# Refining a nanobody against an extradiol ring-cleavage dioxygenase

Target, an extradiol ring-cleavage dioxygenase from Alphaproteobacteria: MEFDDQMRRYFGTDDLAAATPAALEAGVEHMLVDFGLEKDRARRFGMWSLLYMLGAAPDLDVAFKDPDDREAARNFMDMIARAAPEE

Starting nanobody, numbered sequentially along the chain: QVQLQESGGGLVQAGGSLRLSCTTSGFVPLLNPSSWFRQAPGEEREFVGEIMNIDGSTRYADSVKGRFTISRDNAKNTFYLQMNSLKTEDTAVYYCARLKWRNWGNDNAEGADPWGQGTQVTVSS

In silico complex, binder last:
């Protein structure tokens, strides 16, 4: 699922700067609930990645039980820290 | 790791102006506010104001509203505190901080990590 699709699903817009603070909070809460229920590894990682860029991601040991998934998440975090933000 | 560096402090006469800068490194999450706090001798840190990175909205403590303005330059990873009509009670060490997203609208400094080292602002009469 692309970030644009996730943003529209959870926030009603792919332009988060236009969303109200209440809509942002509600969307994050909804996304966190869905993340806790999601079993597909690729969808979980995509959801976690957007939550991370928003500043709302769970800690890695809460988010991912599989060590390979945690390592992939750490690599994503390192990549984002070195680069300018991308979509 | 996010790192914060304040600059622009100094000595200024009452009624004067000063602009502080906070340059950040590393990734800054979209929903985390960028905030200014200050601490006068013998007092606890006091919220001054903040800017939300995603939409640029701002809010200010009542004691500085109308005199201080927060802005940002995303190309330089920098946000600013423009201080006008300075008073002697504005004398303090000024700190910038990044707060977690759930601290938007919260005047409490407990959500900040990390802090910069601070920059001294002294307003003489």
């Amino acid at each position: 699922m692309e970030f644009d699709d996730q943003m529209r699903r959870y926030f009603g817009t792919d332009d988060l700067a236009a969303a109200t603070p209440a809509a942002l909070e509600a969307g994050v809460e909804h996304m966190l609930v869905d993340f806790g229920l999601e079993k597909d590894r690729a969808r979980r990682f995509g959801m976690w990645s957007l939550l991370y860029m928003l500043g709302a991601a769970p800690d890695l040991d809460v988010a991912f039980k599989d060590p390979d998934d945690r390592e992939a998440a750490r690599n994503f975090m390192d990549m984002i820290a070195r680069a300018a933000p991308e979509e | 790791q996010v790192q914060l560096q304040e600059s622009g402090g100094g000595l200024v006469q009452a009624g004067g102006s000063l602009r502080l800068s906070c340059t950040t490194s590393g990734f800054v999450p979209l929903l985390n506010p960028s905030s200014w706090f200050r601490q006068a001798p013998g007092e606890e840190r006091e919220f001054v104001g903040e800017i939300m990175n995603i939409d640029g909205s701002t809010r200010y403590a009542d004691s500085v509203k109308g005199r201080f303005t927060i802005s940002r330059d995303n190309a330089k990873n920098t946000f600013y505190l423009q201080m006008n009509s300075l008073k002697t009670e504005d004398t303090a060490v000024y700190y910038c901080a990044r707060l977690k997203w759930r601290n938007w609208g919260n005047d409490n400094a407990e959500g900040a990590d990390p802090w910069g080292q601070g920059t001294q602002v002294t307003v003489s009469s």

Every structure and effect on binding described here is a computer prediction, not a measurement.

## Round 1

Gly26Met and Phe27Trp, in the nanobody's CDR1 loop, are together predicted to diminish binding. Gly26 originally grazes target Ala81, while Phe27 rests against target Tyr52, Met53 and Ile80. The variant cannot be placed reliably. Added bulk may crowd this patch, though neither substitution is tested alone.

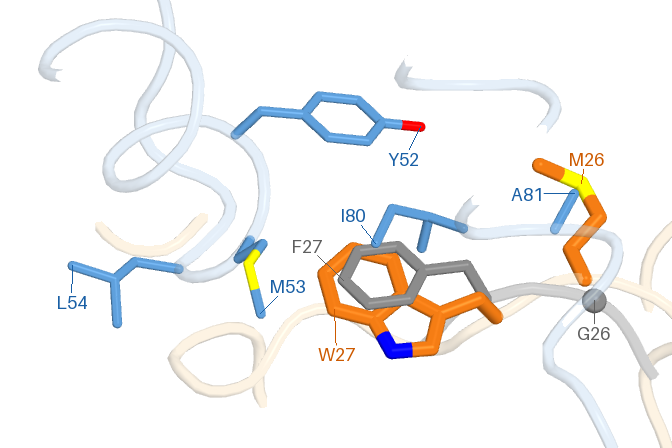
Gly26Met and Phe27Trp (old side chains gray, new orange) with target Tyr52, Met53, Ile80 and Ala81 (blue). Throughout, dashed lines are the polar contacts of just the one model drawn; the description keeps to bonds found in a majority of the models.

## Round 2

Phe27Val alone is expected to hurt. No dependable binding arrangement emerges. Valine is hydrophobic too, but probably too short to span target Tyr52, Met53 and Ile80 as the ring does.

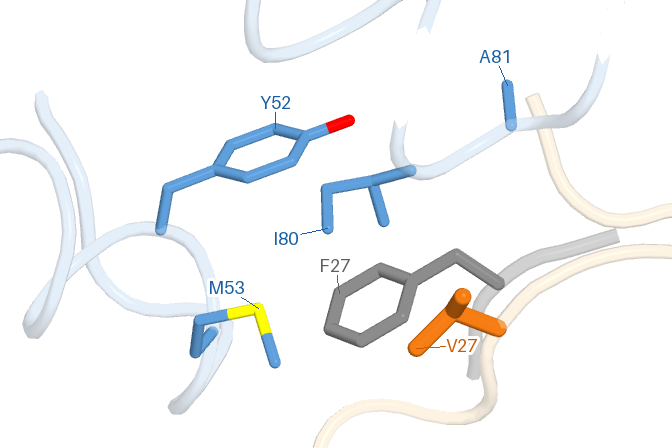
Phe27Val with target Tyr52, Met53 and Ile80.

## Round 3

Leu31Phe, in CDR1, is predicted to be harmful. Leu31 nestles against target Leu24 and Leu54 and shares a backbone hydrogen bond with the latter. The variant's placement is uncertain, and a rigid ring may fit poorly between these leucines.

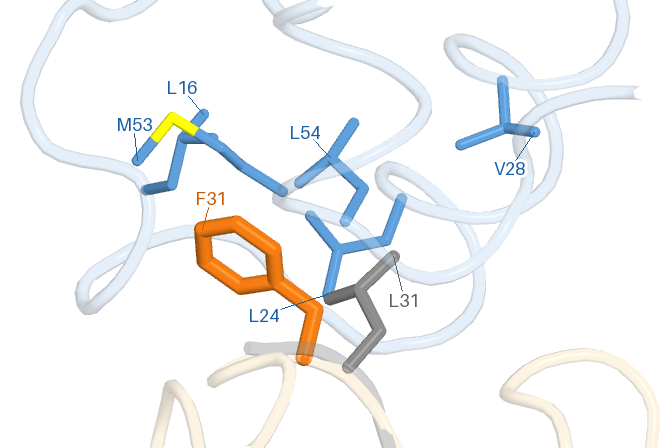
Leu31Phe with target Leu16, Leu24, Val28 and Leu54.

## Round 4

Combining Pro29Gly, Asn32Asp, Ile54Val and Asn103Gly is expected to hurt. In CDR1, Pro29 lies against target Gly55, and Asn32 brushes target Leu54 and Gly55. CDR2's Ile54 meets target Leu16 and Ala17, while CDR3's Asn103 has no lasting contact. Without a credible complex for the variant, the cause stays open.

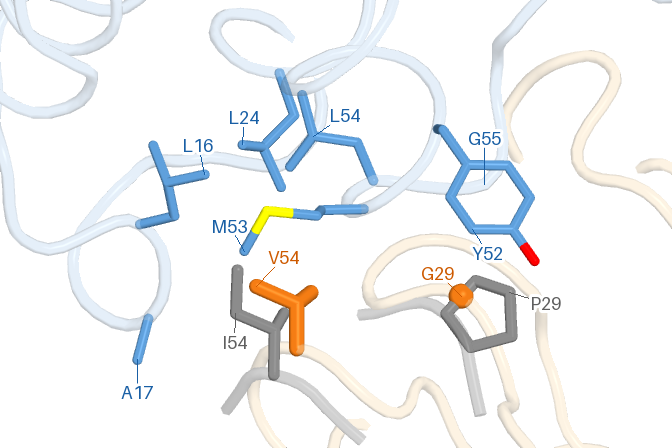
Ile54Val and Pro29Gly with target Leu16, Ala17 and Gly55.

## Round 5

Leu30Val with Arg102Glu is predicted to diminish binding. Leu30 in CDR1 touches target Leu54 and pairs its backbone with that of target Met53. Arg102 in CDR3 forms a salt bridge with target Glu29. The variant docks unreliably, possibly because two glutamates now repel or because valine's branching disturbs the backbone pairing.

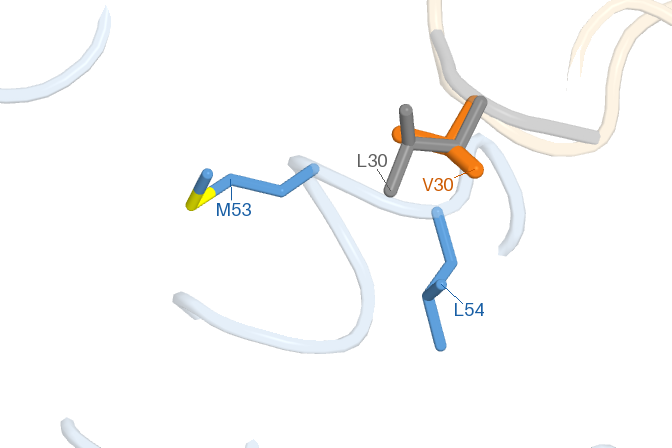
Leu30Val with target Met53 and Leu54.

## Round 6

Pro29Gly and Ile54Val, again made on the starting nanobody, are predicted to boost binding. Val54 still meets target Leu16 and Ala17. Gly29 only skims the surface, but nearby Asn32 now settles against target Gly55 and hydrogen-bonds to its backbone. Glycine may let CDR1 relax, although the two substitutions cannot be separated. This design becomes the template for further changes.

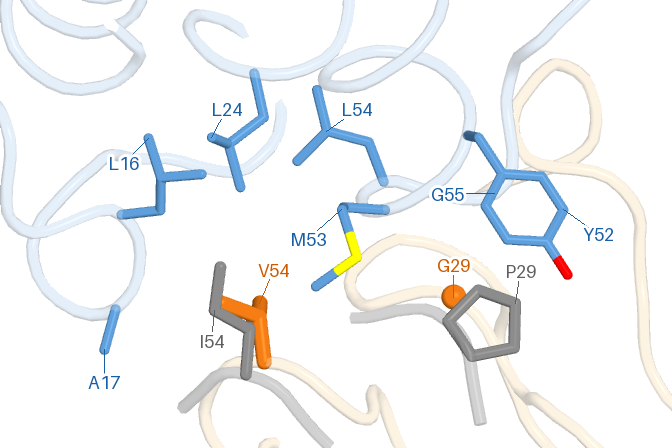
Pro29Gly and Ile54Val with target Leu16, Ala17, Leu54 and Gly55.

## Round 7

Ser34Ile with Asp55Asn is predicted to be harmless, with no clear gain. CDR1 position 34 engages the target in neither form, and CDR2's Asn55 touches target Ala17 as aspartate did. Packing lapses between Asn32 and target Gly55, and between Val54 and target Ala17. The template is unchanged.

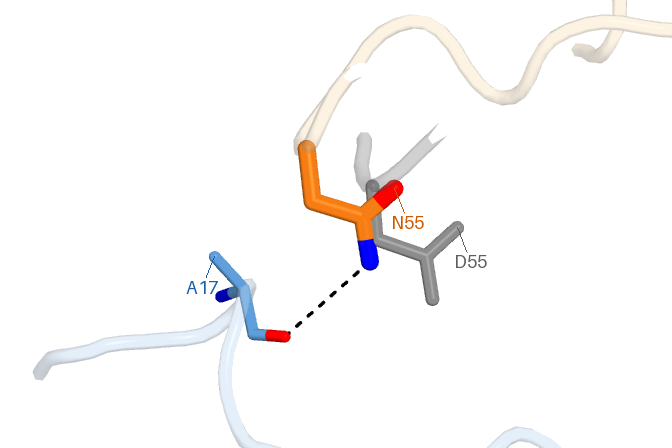
Asp55Asn with target Ala17.

## Round 8

Asp55Asn plus the CDR3 substitutions Leu99Lys, Lys100Ser and Trp101Tyr is expected to help. Tyr101 keeps tryptophan's contacts with target Glu25, Val28, Glu29 and Ala56, and adds a hydrogen bond to Glu29. A ring with a hydroxyl plausibly suits this partly greasy, partly acidic surface, though its contribution is not isolated.

Positions 99 and 100 have no stable target partner before or after. Asn55 stays against target Ala17, which Val54 releases. All four substitutions enter the template.

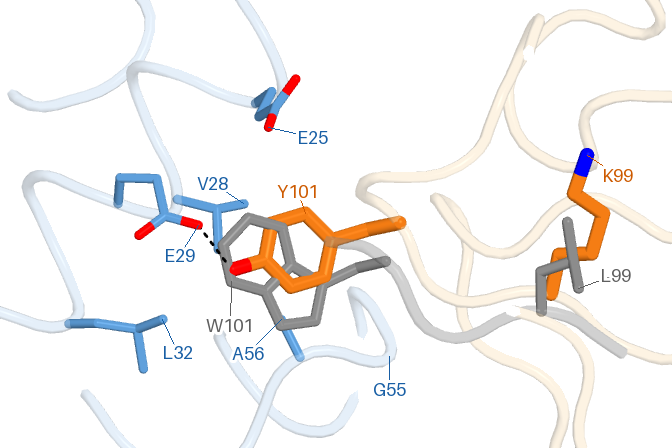
Trp101Tyr and Leu99Lys with target Glu25, Val28, Glu29 and Ala56.

## Round 9

Asn32Asp alone is predicted to be harmful. The hydrogen bond to the backbone of target Gly55 disappears, probably because aspartate lacks asparagine's donor group. Tyr101 also loses its contact with target Glu25 and its hydrogen bond to target Glu29. This substitution may explain round 4 as well.

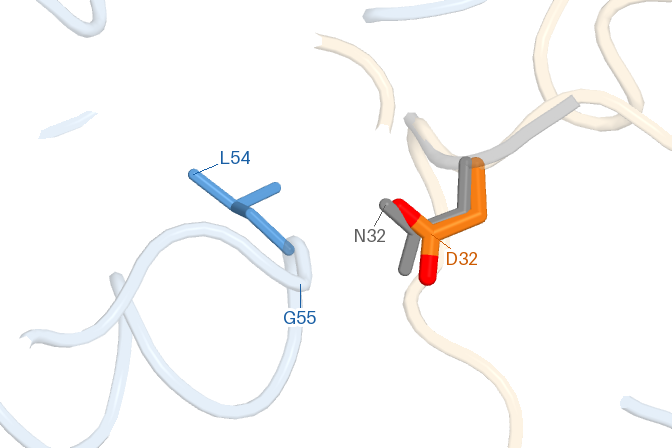
Asn32Asp with target Leu54 and Gly55.

## Round 10

Phe27Tyr, Leu30Phe, Leu31Arg and Arg102Ile are predicted to diminish binding sharply. No trustworthy complex results. Likely costs include introducing a charge where Leu31 meets target Leu24 and Leu54, and removing the salt bridge to target Glu29.

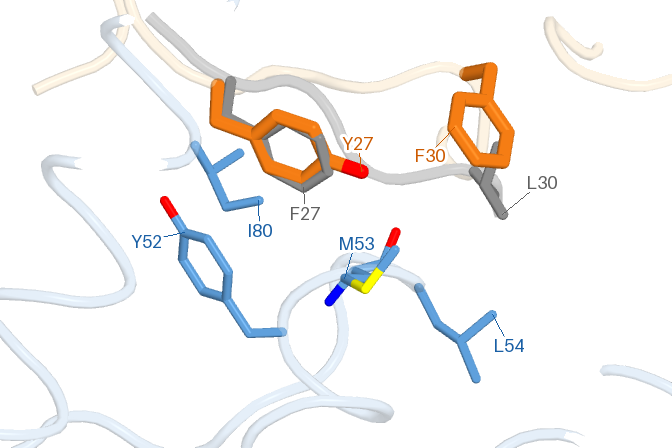
Phe27Tyr and Leu30Phe, overlaid on the earlier design's pose, with target Tyr52, Met53, Leu54 and Ile80.

## Round 11

Together, Asn32Asp, Ser34Ile, Tyr101Trp and Asn108Ser are expected to hurt. Positions 32 and 101 lose their hydrogen bonds to target Gly55 and Glu29, respectively, while 34 and 108 remain unengaged. New contacts, from nanobody Leu30 to target Met53 and nanobody Met52 to target Pro21, apparently fail to compensate.

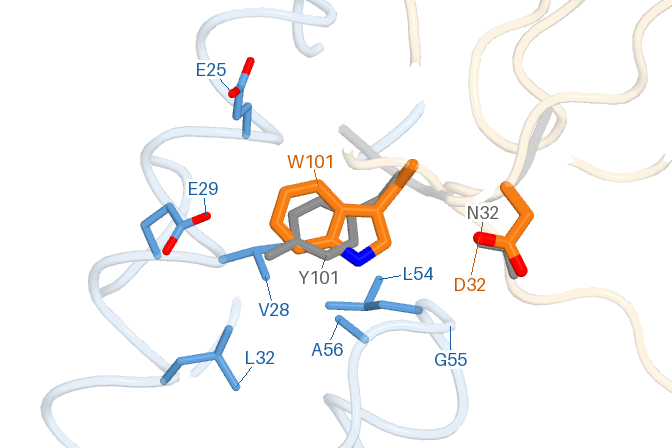
Tyr101Trp and Asn32Asp with target Glu25, Val28, Glu29 and Gly55.

## Round 12

The set Phe27Tyr, Asn32Asp, Val54Ile and Arg102Phe is predicted to be very harmful. The variant's docking is unresolved. It removes the side chains that bond to target Gly55 and Glu29, which may matter more than the extra hydroxyl at position 27 or the added bulk beside target Leu16.

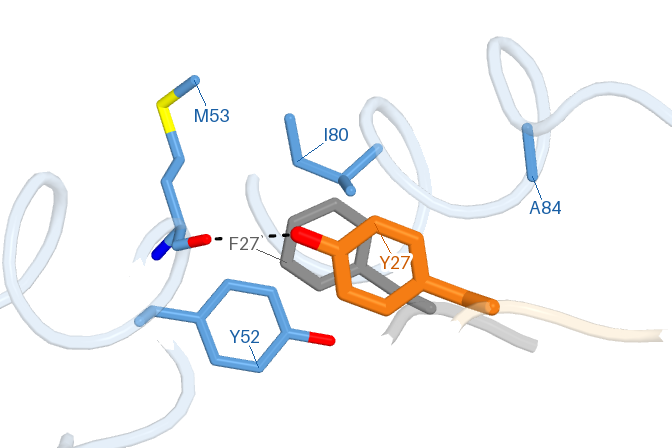
Phe27Tyr with target Tyr52, Met53 and Ile80.

## Round 13

Val54Glu is predicted to diminish binding. Glutamate keeps valine's contact with target Leu16, and even adds packing and a hydrogen bond to the backbone of target Ala17. However, it brings a negative charge near target Asp15, and repulsion plausibly outweighs those gains.

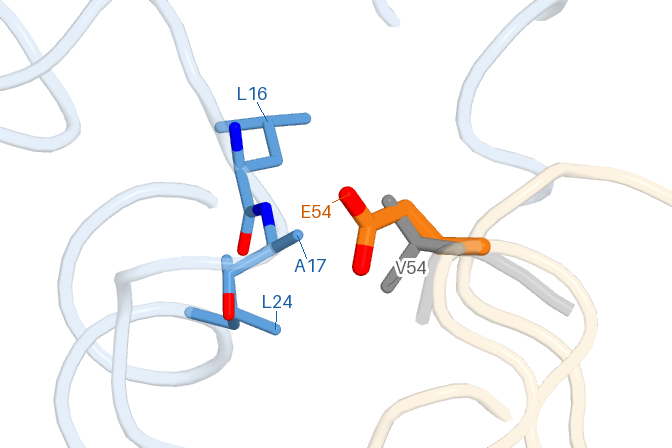
Val54Glu with target Leu16, Ala17 and Leu24.

## Round 14

Leu30Phe with Asn32Ser is expected to hurt badly. Phe30 makes packing contacts and backbone hydrogen bonds with both target Met53 and Leu54, but the shorter Ser32 loses the bond to target Gly55. That loss is a reasonable suspect, though the contacts do not fully explain so large a drop.

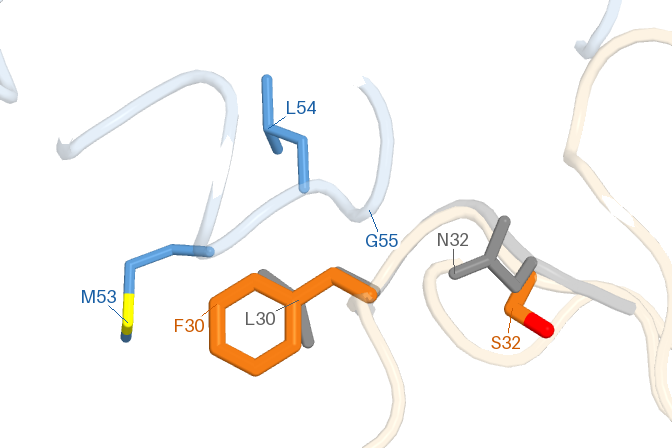
Leu30Phe and Asn32Ser with target Met53, Leu54 and Gly55.

## Round 15

Pairing Gly29Pro with Val54Asp is predicted to diminish binding greatly. The variant has no convincing placement. Proline may stiffen the loop where glycine skims target residues 53 to 55, while aspartate trades a hydrophobic partner for target Leu16 for a charge that target Asp15 could repel.

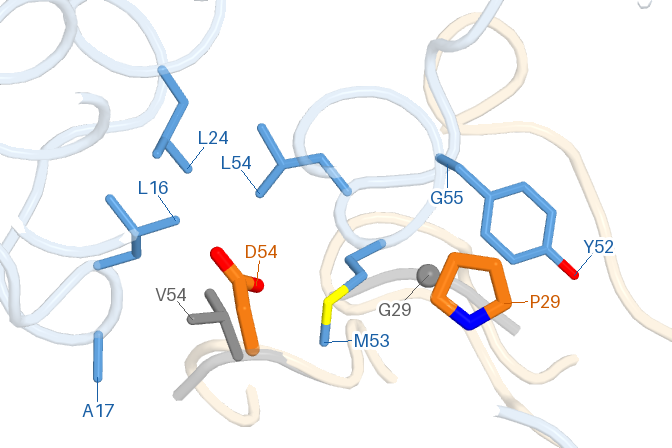
Gly29Pro and Val54Asp with target Leu16, Ala17, Met53 and Gly55.

## Round 16

Phe27Val, Val54Ile, Tyr101Asn and Arg102Ser are expected to hurt severely. The complex cannot be modelled with confidence. Losing both aromatic rings and the salt bridge to target Glu29 probably matters more than restoring isoleucine beside target Leu16.

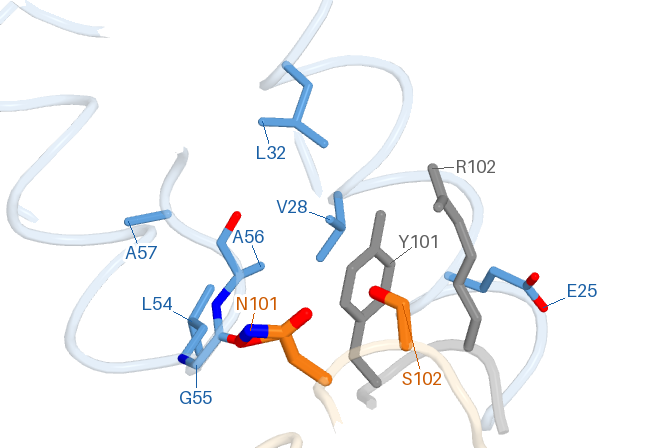
Tyr101Asn and Arg102Ser with target Glu25, Val28, Leu32 and Ala56.

## Round 17

Asn103Gly, in CDR3, is predicted to be helpful. Neither residue holds a lasting target contact, but Tyr101 now also reaches target Leu32. The benefit seems indirect, with glycine perhaps letting the loop seat the ring better. Gly103 joins the template.

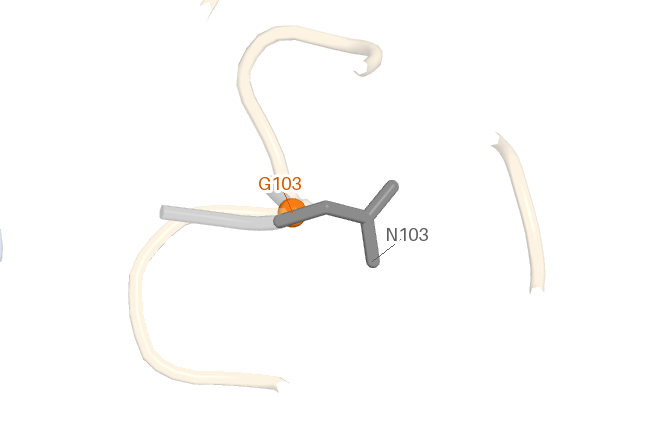
Asn103Gly, with no target residue close enough to draw.

## Round 18

Tyr101Gln with Trp104Phe, both in CDR3, is predicted to be highly harmful. Gln101 retains target Ala56 but gives up tyrosine's contacts with target Glu25, Val28, Glu29 and Leu32. Phe104 loses tryptophan's hold on target Pro21. Both replacements seem too small to cover this helical surface.

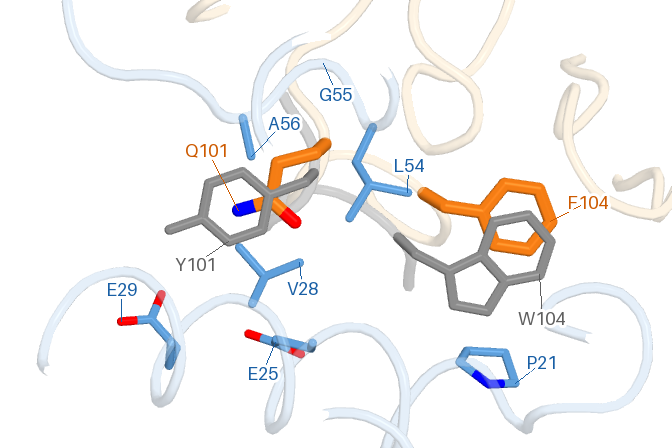
Tyr101Gln and Trp104Phe with target Pro21, Glu25, Val28, Glu29 and Ala56.

## The resulting design

The best design is the round 17 template, carrying Pro29Gly, Ile54Val, Asp55Asn, Leu99Lys, Lys100Ser, Trp101Tyr and Asn103Gly. It is predicted to bind far better than the starting nanobody, with moderate confidence in the modelled interface.

Final sequence: QVQLQESGGGLVQAGGSLRLSCTTSGFVGLLNPSSWFRQAPGEEREFVGEIMNVNGSTRYADSVKGRFTISRDNAKNTFYLQMNSLKTEDTAVYYCARKSYRGWGNDNAEGADPWGQGTQVTVSS

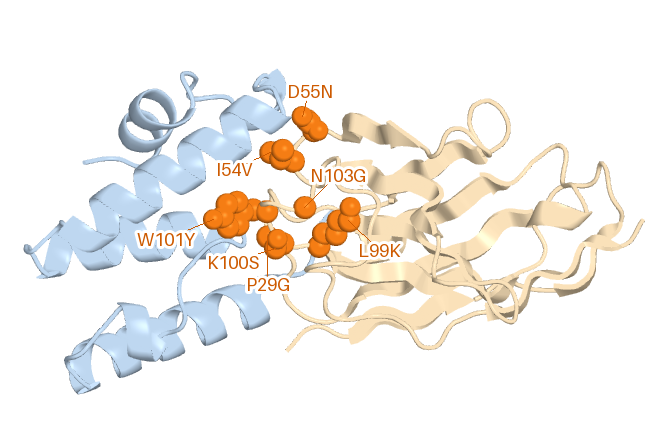
The final complex, with the target pale blue, the nanobody pale orange and side chains that differ from the start as orange spheres.

## What this target wants from a binder

In CDR1, the predictions favor Phe27 against target Tyr52, Met53 and Ile80, leucines at 30 and 31 for hydrophobic packing and backbone pairing, and Asn32 to hydrogen-bond with target Gly55. In CDR2, they favor a compact hydrophobic residue at 54 beside target Leu16, while position 55 accepts asparagine or aspartate.

In CDR3, they favor Tyr101 and positively charged Arg102, both engaging target Glu29, with Trp104 covering target Pro21. Glycines at 29 and 103 appear to help nearby side chains settle.

The predictions argue against acidic residues at 32, 54 and probably 102, against shrinking the aromatic side chains that remain at the interface, and against phenylalanine at 31. Extra contacts alone are a poor guide, since variants that gain some while losing a key hydrogen bond or approaching a like charge are still predicted to bind worse.